# Designing a nanobody against a Tudor domain protein

The target is the hypervirulence associated protein TUDOR domain-containing protein from Actinomycetes, possibly just one domain of it.

Target sequence: MSITTNDTVEWNTSQGTTHGAAREKRTSPFTFEGQKFNASDDEPYWIVESDKTGAKAAHKESSLTKKK

Starting nanobody, numbered sequentially along the chain: QVQLVESGGGLVQVGGSLRLSCVVSGSDFRLHSIGWYRQAPGKRREMVADIFSFGSTNYAGSVKGRFTISRDNAKKTSYLQMNNVKPEDTGVYYCRLDADDSYWGQGTQVTVSS

Modelled complex:
């Protein structure tokens, strides 16, 4: 099931499972917060935003779980 | 329908400047990354610059310090300011929108003459 902009998603961090929104899809390589991410059409990434903190992070689409 | 239209290409002398524009319609532009790519004759299309919806930018090493990408969300437009141009900057420049899918414009020709 594909993820679309503003879907509610979960992802894992070192501190456990985090909930938030999928904000911005990347299908091309990018740098985010000093880290390189090799996004592609076959390996898309999302900028996600935590519901609790508002913090943004970059994760592979395949690492996100879409929630209702 | 998502459409991207580039403009501003043309002939520019080595060391000169040129500004390209990409107008986007049919999408919620402010939510998406937009980028500029170029293709020289006989070469593959390469990334030049891109910009996140929140304003952070990325540049290819070959253009860093010379080119500046920007966006105007109210006008649904991205700009590529090309300064101190070199012969190797010659090519067709394309904008790309990363939305639900990848969308490309038709391109605008930039030719750097000595």
């Amino acid at each position: 099931m594909s993820i679309t902009t503003n879907d509610t998603v979960e992802w894992n961090t070192s501190q456990g499972t985090t909930h938030g929104a999928a904000r911005e899809k990347r299908t091309s390589p990018f740098t985010f917060e000093g880290q390189k991410f090799n996004a592609s059409d076959d390996e898309p990434y999302w900028i996600v935003e935590s519901d609790k903190t508002g913090a943004k992070a970059a994760h592979k689409e395949s690492s996100l779980t879409k929630k209702k | 329908q998502v459409q991207l239209v580039e403009s501003g290409g043309g002939l520019v002398q080595v060391g000169g400047s040129l500004r390209l524009s990409c107008v986007v319609s049919g999408s919620d532009f402010r939510l998406h990354s937009i980028g500029w790519y170029r293709q020289a004759p006989g070469k593959r299309r390469e990334m030049v610059a891109d910009i996140f919806s929140f304003g952070s930018t990325n540049y290819a090493g070959s253009v860093k310090g010379r080119f500046t990408i920007s966006r105007d969300n109210a006008k649904k437009t991205s700009y590529l300011q090309m300064n101190n141009v070199k012969p190797e900057d010659t090519g067709v420049y394309y904008c790309r929108l990363d939305a639900d899918d990848s969308y490309w414009g038709q391109g605008t020709q930039v030719t750097v003459s000595s």

Nothing here was measured: all structures and changes in binding are computed predictions.

## CDR2 and CDR1 against the target's strands

Is Phe54 to Arg, in the binder's CDR2, a gain-of-affinity replacement?

Result: No, it greatly reduces predicted affinity. Phe54 rests on target Phe32 and Ile47, whereas the Arg design cannot be placed reliably on the target. A flexible, charged side chain probably suits this nonpolar patch poorly.

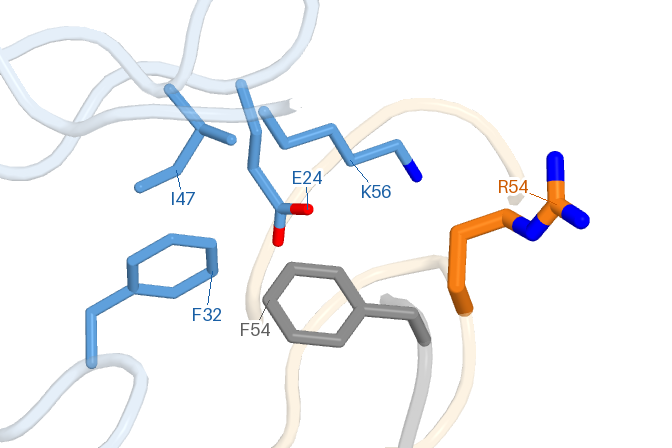
Phe54 (old side chain, gray) to Arg (new, orange), with target Glu24, Phe32, Ile47 and Lys56 in blue. Each close-up shows one of several predicted models, with close polar atoms joined by dashes; some don't hold up in repeat predictions, and the text doesn't count them.

Does Ser53 to Asp, also in CDR2, make this binder stickier?

Result: No, it is predicted to be much less sticky. Ser53 hydrogen-bonds to target Glu24 through both backbone and side chain. With Asp, no dependable binding arrangement emerges, plausibly because the two acids repel.

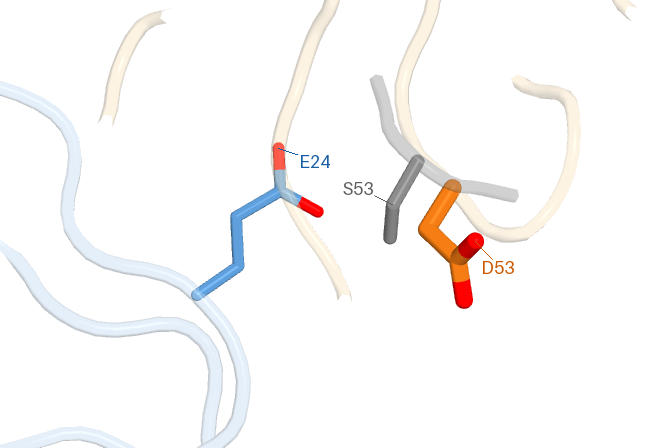
Ser53 to Asp, beside target Glu24.

What happens to affinity when Ser33 to Gly is introduced into CDR1?

Result: Predicted affinity rises sharply. Gly keeps the backbone hydrogen bond to target Glu24 but gives up serine's side-chain bond to it and its contact with target Arg26. Meanwhile, binder Leu31 comes to rest on target Thr5. Removing the side chain may let the loop settle better. The Gly33 design becomes the template, the best so far and the base for further replacements.

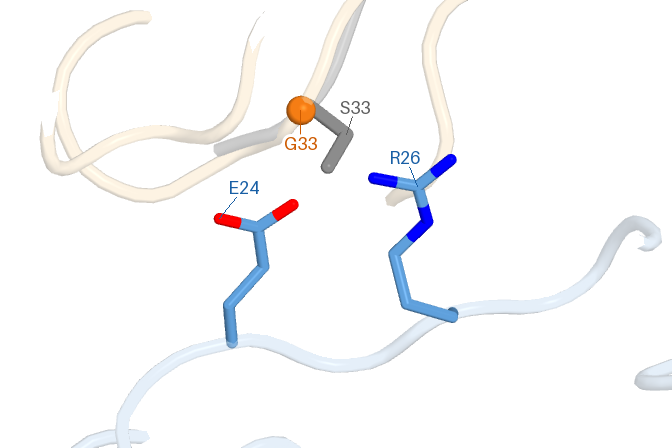
Ser33 to Gly, with target Glu24 and Arg26.

## The aromatic pair in CDR2

Would swapping the template for the Phe52 to Tyr design improve our hit?

Result: No, a major predicted setback. Phe52 nestles among target Glu24, Arg26, Phe30, Phe32 and Ile47. Tyr adds a hydrogen bond to the backbone of target Thr31 but loses touch with Phe30. The site may have little room for a hydroxyl.

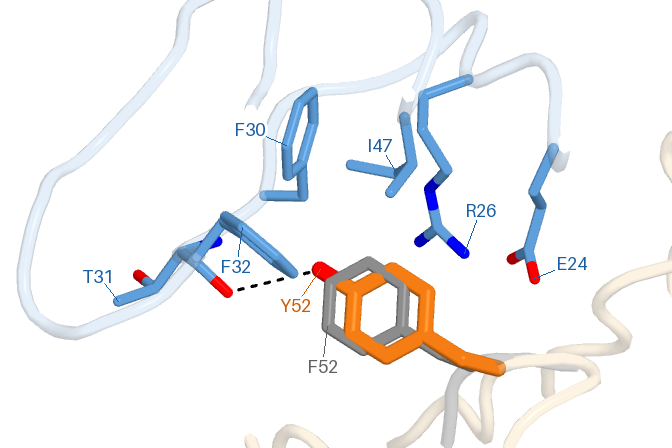
Phe52 to Tyr, among target Glu24, Arg26, Phe30, Thr31, Phe32 and Ile47.

Is Phe54 to Leu a gain-of-affinity replacement?

Result: No, modelled affinity drops steeply. In the template, Phe54 lies against target Lys56 as well as Phe32 and Ile47. The Leu design yields no trustworthy complex, suggesting that a greasy side chain is insufficient without the broad, flat ring.

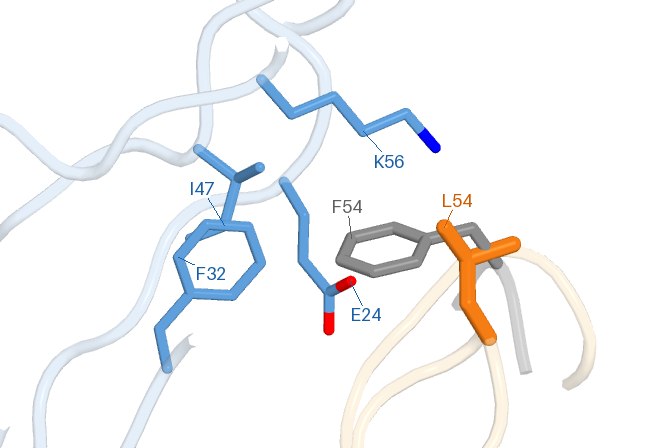
Phe54 to Leu, near target Phe32, Ile47 and Lys56.

Does Phe52 to Leu make the binder stickier?

Result: No, far less sticky in the prediction. How this design would sit on the target is uncertain. The smaller, branched Leu probably cannot reproduce the ring's fit among target Phe30, Phe32, Ile47 and the stems of Glu24 and Arg26.

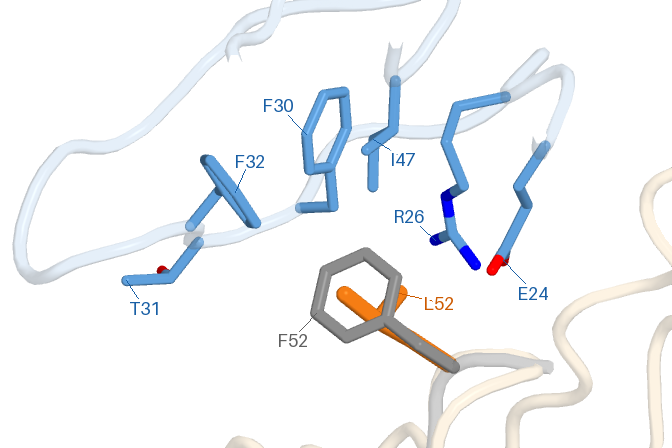
Phe52 to Leu, with target Glu24, Arg26, Phe30, Phe32 and Ile47.

What happens to affinity when Phe54 to Tyr is introduced?

Result: Computed affinity falls. Tyr still leans on target Ile47 and Lys56 but no longer on Phe32. Keeping the six-membered ring seems to limit the damage, though the hydroxyl may shift it out of place. The template keeps both phenylalanines.

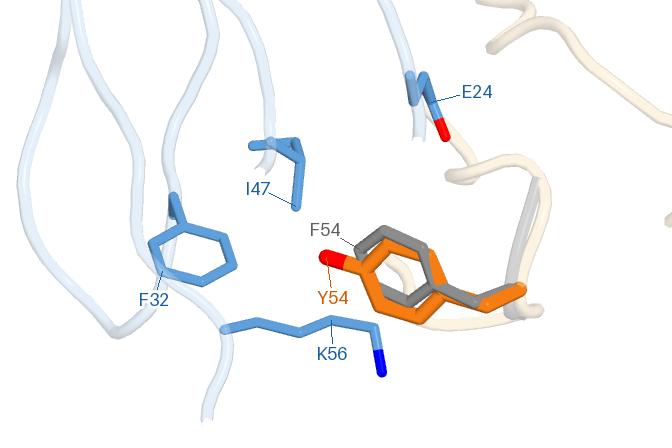
Phe54 to Tyr, near target Phe32, Ile47 and Lys56.

## Beside target Ser28 and Thr31

Would swapping the template for the Asn58 to His design, changed in CDR2, improve our hit?

Result: Yes, a predicted improvement. Asn58 touches target Thr31 and hydrogen-bonds to its backbone, while His keeps only the packing. Its ring may cover the threonine better, although the contacts alone do not explain the gain. His58 joins the template.

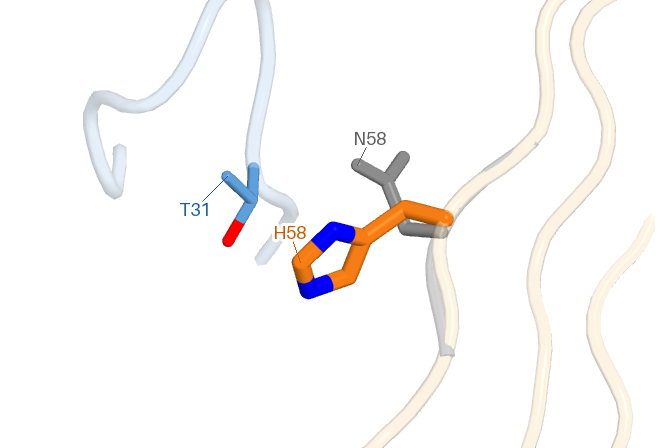
Asn58 to His, against target Thr31.

Is Arg96 to His, in CDR3, a gain-of-affinity replacement?

Result: Yes, predicted affinity improves. In the template, Arg96 packs against target Ser28 and hydrogen-bonds to it. His only grazes that residue, but binder Asp100 gains a salt bridge to target Lys25. The shorter side chain may let CDR3 adopt a more useful position. His96 is carried forward.

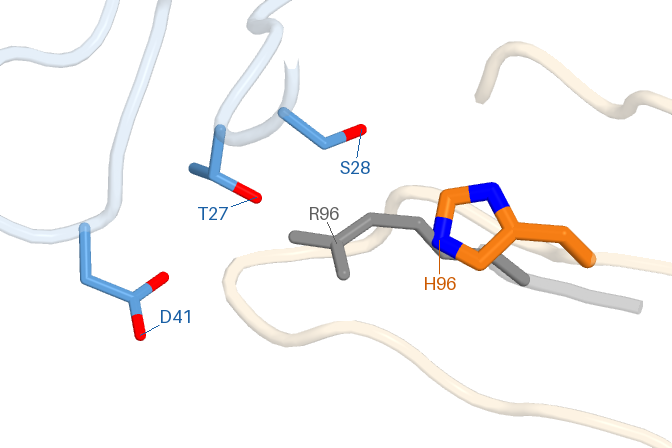
Arg96 to His, with target Thr27, Ser28 and Asp41.

Does His58 to Asn make the binder stickier, now that His96 is present?

Result: No, it is expected to be less sticky. Asn regains its hydrogen bond to the backbone of target Thr31 and still packs there. His is thus preferred with either residue at binder position 96, despite lacking that bond, and it stays.

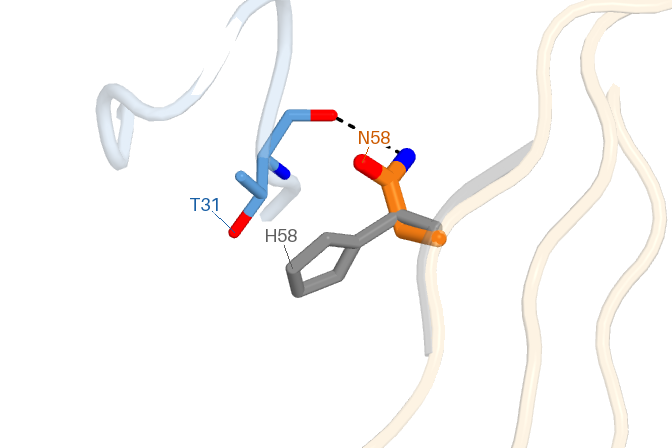
His58 to Asn, against target Thr31.

## Around target Arg26 and Phe32

What happens to affinity when Phe52 to Tyr is introduced into this updated template?

Result: Predicted affinity falls sharply again. This time Tyr retains all of Phe52's partners, including target Phe30, and also bonds to the backbone of target Thr31. Lost packing therefore cannot explain both Tyr52 outcomes. Burying the hydroxyl may cost more than its bond repays.

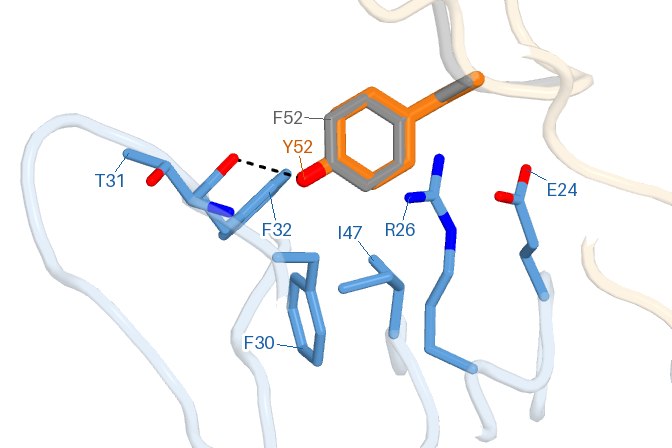
Phe52 to Tyr, with target Arg26, Phe30, Thr31, Phe32 and Ile47.

Would swapping the template for the Gly33 to Phe design improve our hit?

Result: No, the model predicts a large setback. Phe keeps the backbone bond to target Glu24 and presses on target Arg26, whose salt bridge switches from binder Asp50 to Asp98. Asp98 loses its bond to the backbone of target Thr27, and binder Leu31 leaves target Thr5. Both Ser and Phe touch Arg26 and trail Gly, suggesting this space is best left open.

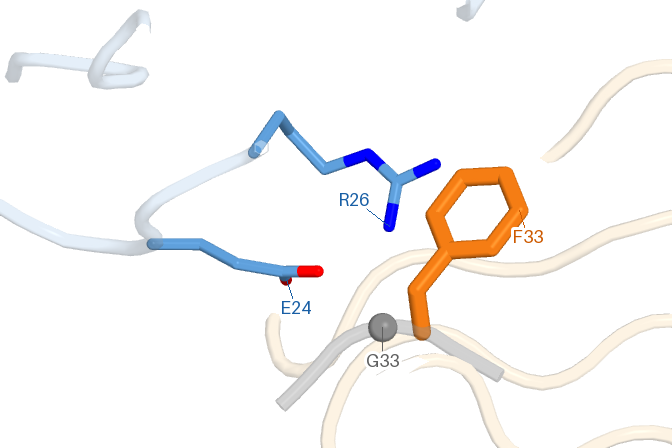
Gly33 to Phe, with target Glu24 and Arg26.

Is Phe54 to His a gain-of-affinity replacement?

Result: No, it cuts computed affinity severely. His reaches target Lys56 but neither Phe32 nor Ile47, and binder Asp100 loses its salt bridge to target Lys25. This ring is probably too small and polar for the patch.

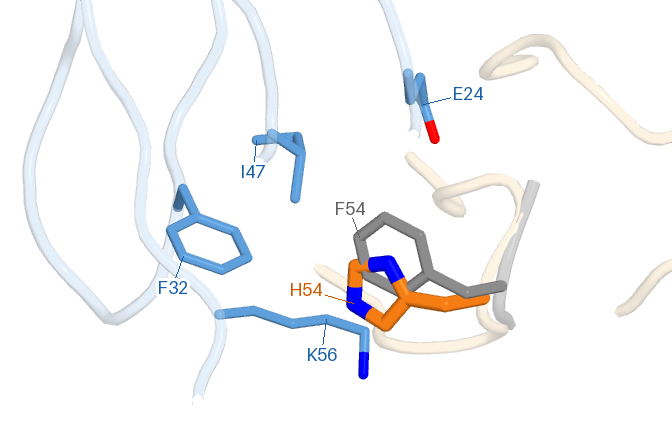
Phe54 to His, near target Phe32, Ile47 and Lys56.

## The binder's acids and the nonpolar patch

Does Asp98 to Tyr, in CDR3, make the binder stickier?

Result: No, much less sticky by prediction. Asp98 packs against target Arg26 and Thr27 and hydrogen-bonds to the backbones and side chains of target Thr27 and Ser28. Tyr merely rests on Arg26. Binder Asp101 no longer sits near the like-charged target Asp41, but that apparently cannot offset the lost bonds.

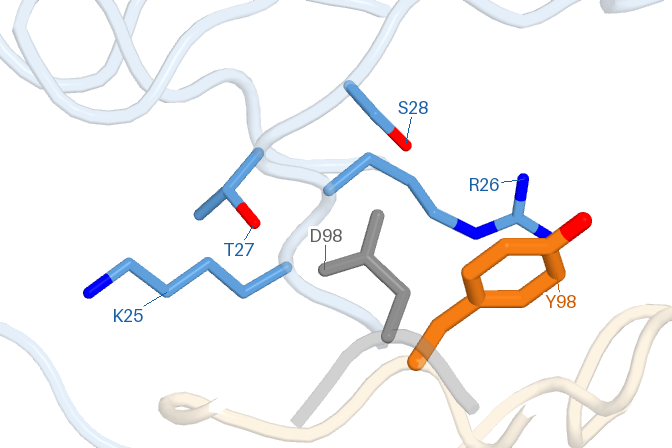
Asp98 to Tyr, with target Arg26, Thr27 and Ser28.

What happens to affinity when Phe54 to Leu is introduced with His58 and His96 in place?

Result: Modelled affinity plunges, as before. Again no reliable complex is found. Gains elsewhere do not seem to make up for removing the ring from target Phe32, Ile47 and Lys56.

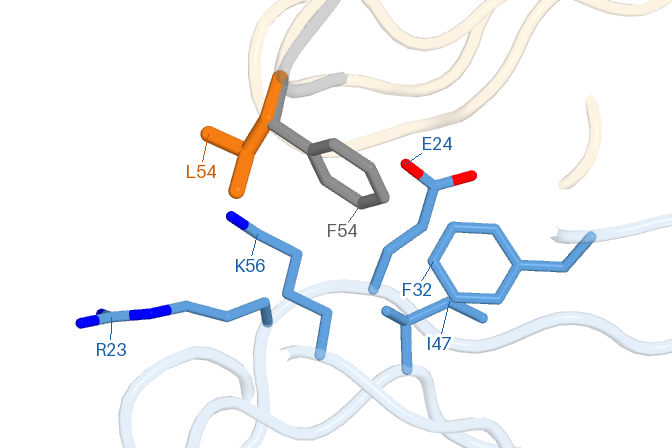
Phe54 to Leu, laid onto the earlier design's pose, near target Phe32, Ile47 and Lys56.

Would swapping the template for the Asp100 to Ile design, changed in CDR3, improve our hit?

Result: No, a predicted setback. Ile cannot form Asp100's salt bridge to target Lys25 and only brushes target Thr27. It appears to surrender a charge pair for almost no packing.

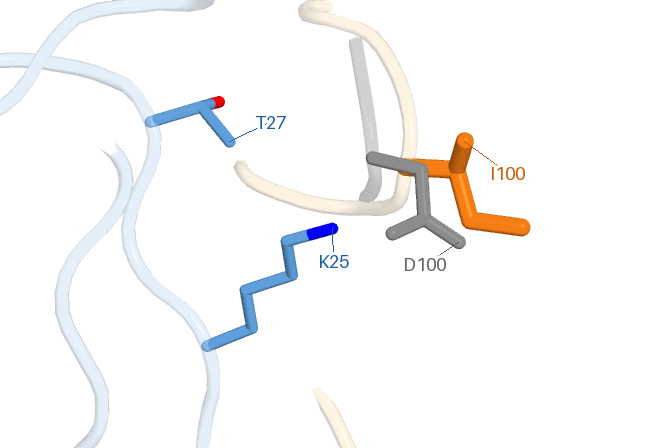
Asp100 to Ile, with target Lys25 and Thr27.

Is Asp50 to Glu, in CDR2, a gain-of-affinity replacement?

Result: No, it reduces predicted affinity. Glu keeps the salt bridge to target Arg26, touches target Phe30 and bonds to the backbone of target Thr31. Binder Asp98 also pairs with Arg26, but binder Phe52 loses contact with it. The longer acid may pull the arginine away from that ring.

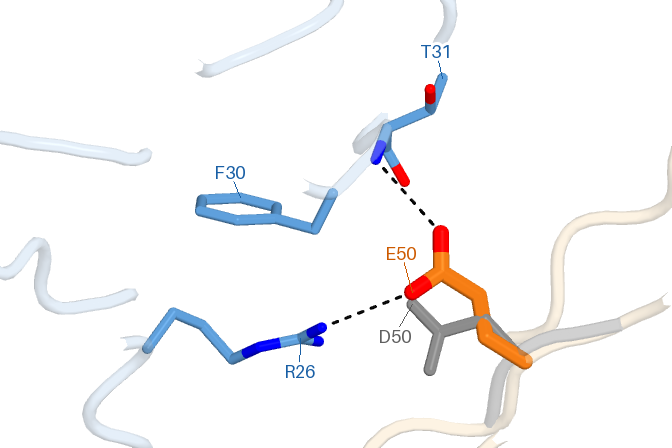
Asp50 to Glu, with target Arg26, Phe30 and Thr31.

Does Asp98 to Thr make the binder stickier?

Result: No, it is computed to be far less sticky. Thr touches and hydrogen-bonds to target Arg26 but lacks the bonds to target Thr27 and Ser28, and binder Asp100 parts from target Lys25. As with Tyr, a hydroxyl seems a poor substitute for a carboxylate that accepts bonds from this loop.

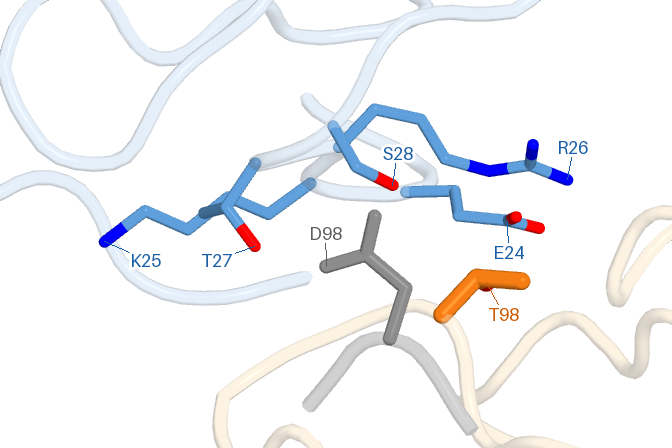
Asp98 to Thr, with target Lys25, Arg26, Thr27 and Ser28.

## What this target wants

The best design combines Ser33 to Gly, Asn58 to His and Arg96 to His. It is predicted to bind far better than the starting nanobody, with a confidently modelled interface.

Final sequence: QVQLVESGGGLVQVGGSLRLSCVVSGSDFRLHGIGWYRQAPGKRREMVADIFSFGSTHYAGSVKGRFTISRDNAKKTSYLQMNNVKPEDTGVYYCHLDADDSYWGQGTQVTVSS

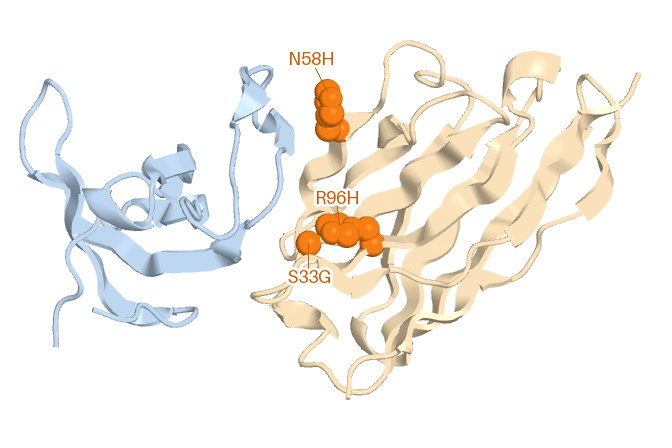
The final complex, with the target pale blue, the binder pale orange and side chains that differ from the start as orange spheres.

The predictions favor phenylalanine at binder positions 52 and 54, covering the target's nonpolar patch around Phe32 and Ile47. Around this core they favor short polar side chains: binder Ser53 for target Glu24, Asp50 for target Arg26, Asp98 for the target's Thr27 and Ser28 loop, and Asp100 for target Lys25. They also prefer Gly at binder position 33, whose backbone bonds to target Glu24, His at 58 against target Thr31, and His over Arg at 96.

The same predictions argue against Leu or Tyr in place of either phenylalanine, Arg or His at 54, Asp at 53, bulk at 33, a longer acid at 50, and neutral residues at 98 or 100. Extra hydrogen bonds are a poor guide here: Tyr52, Asn58 and Glu50 each bond to the backbone of target Thr31, and each lowers predicted affinity.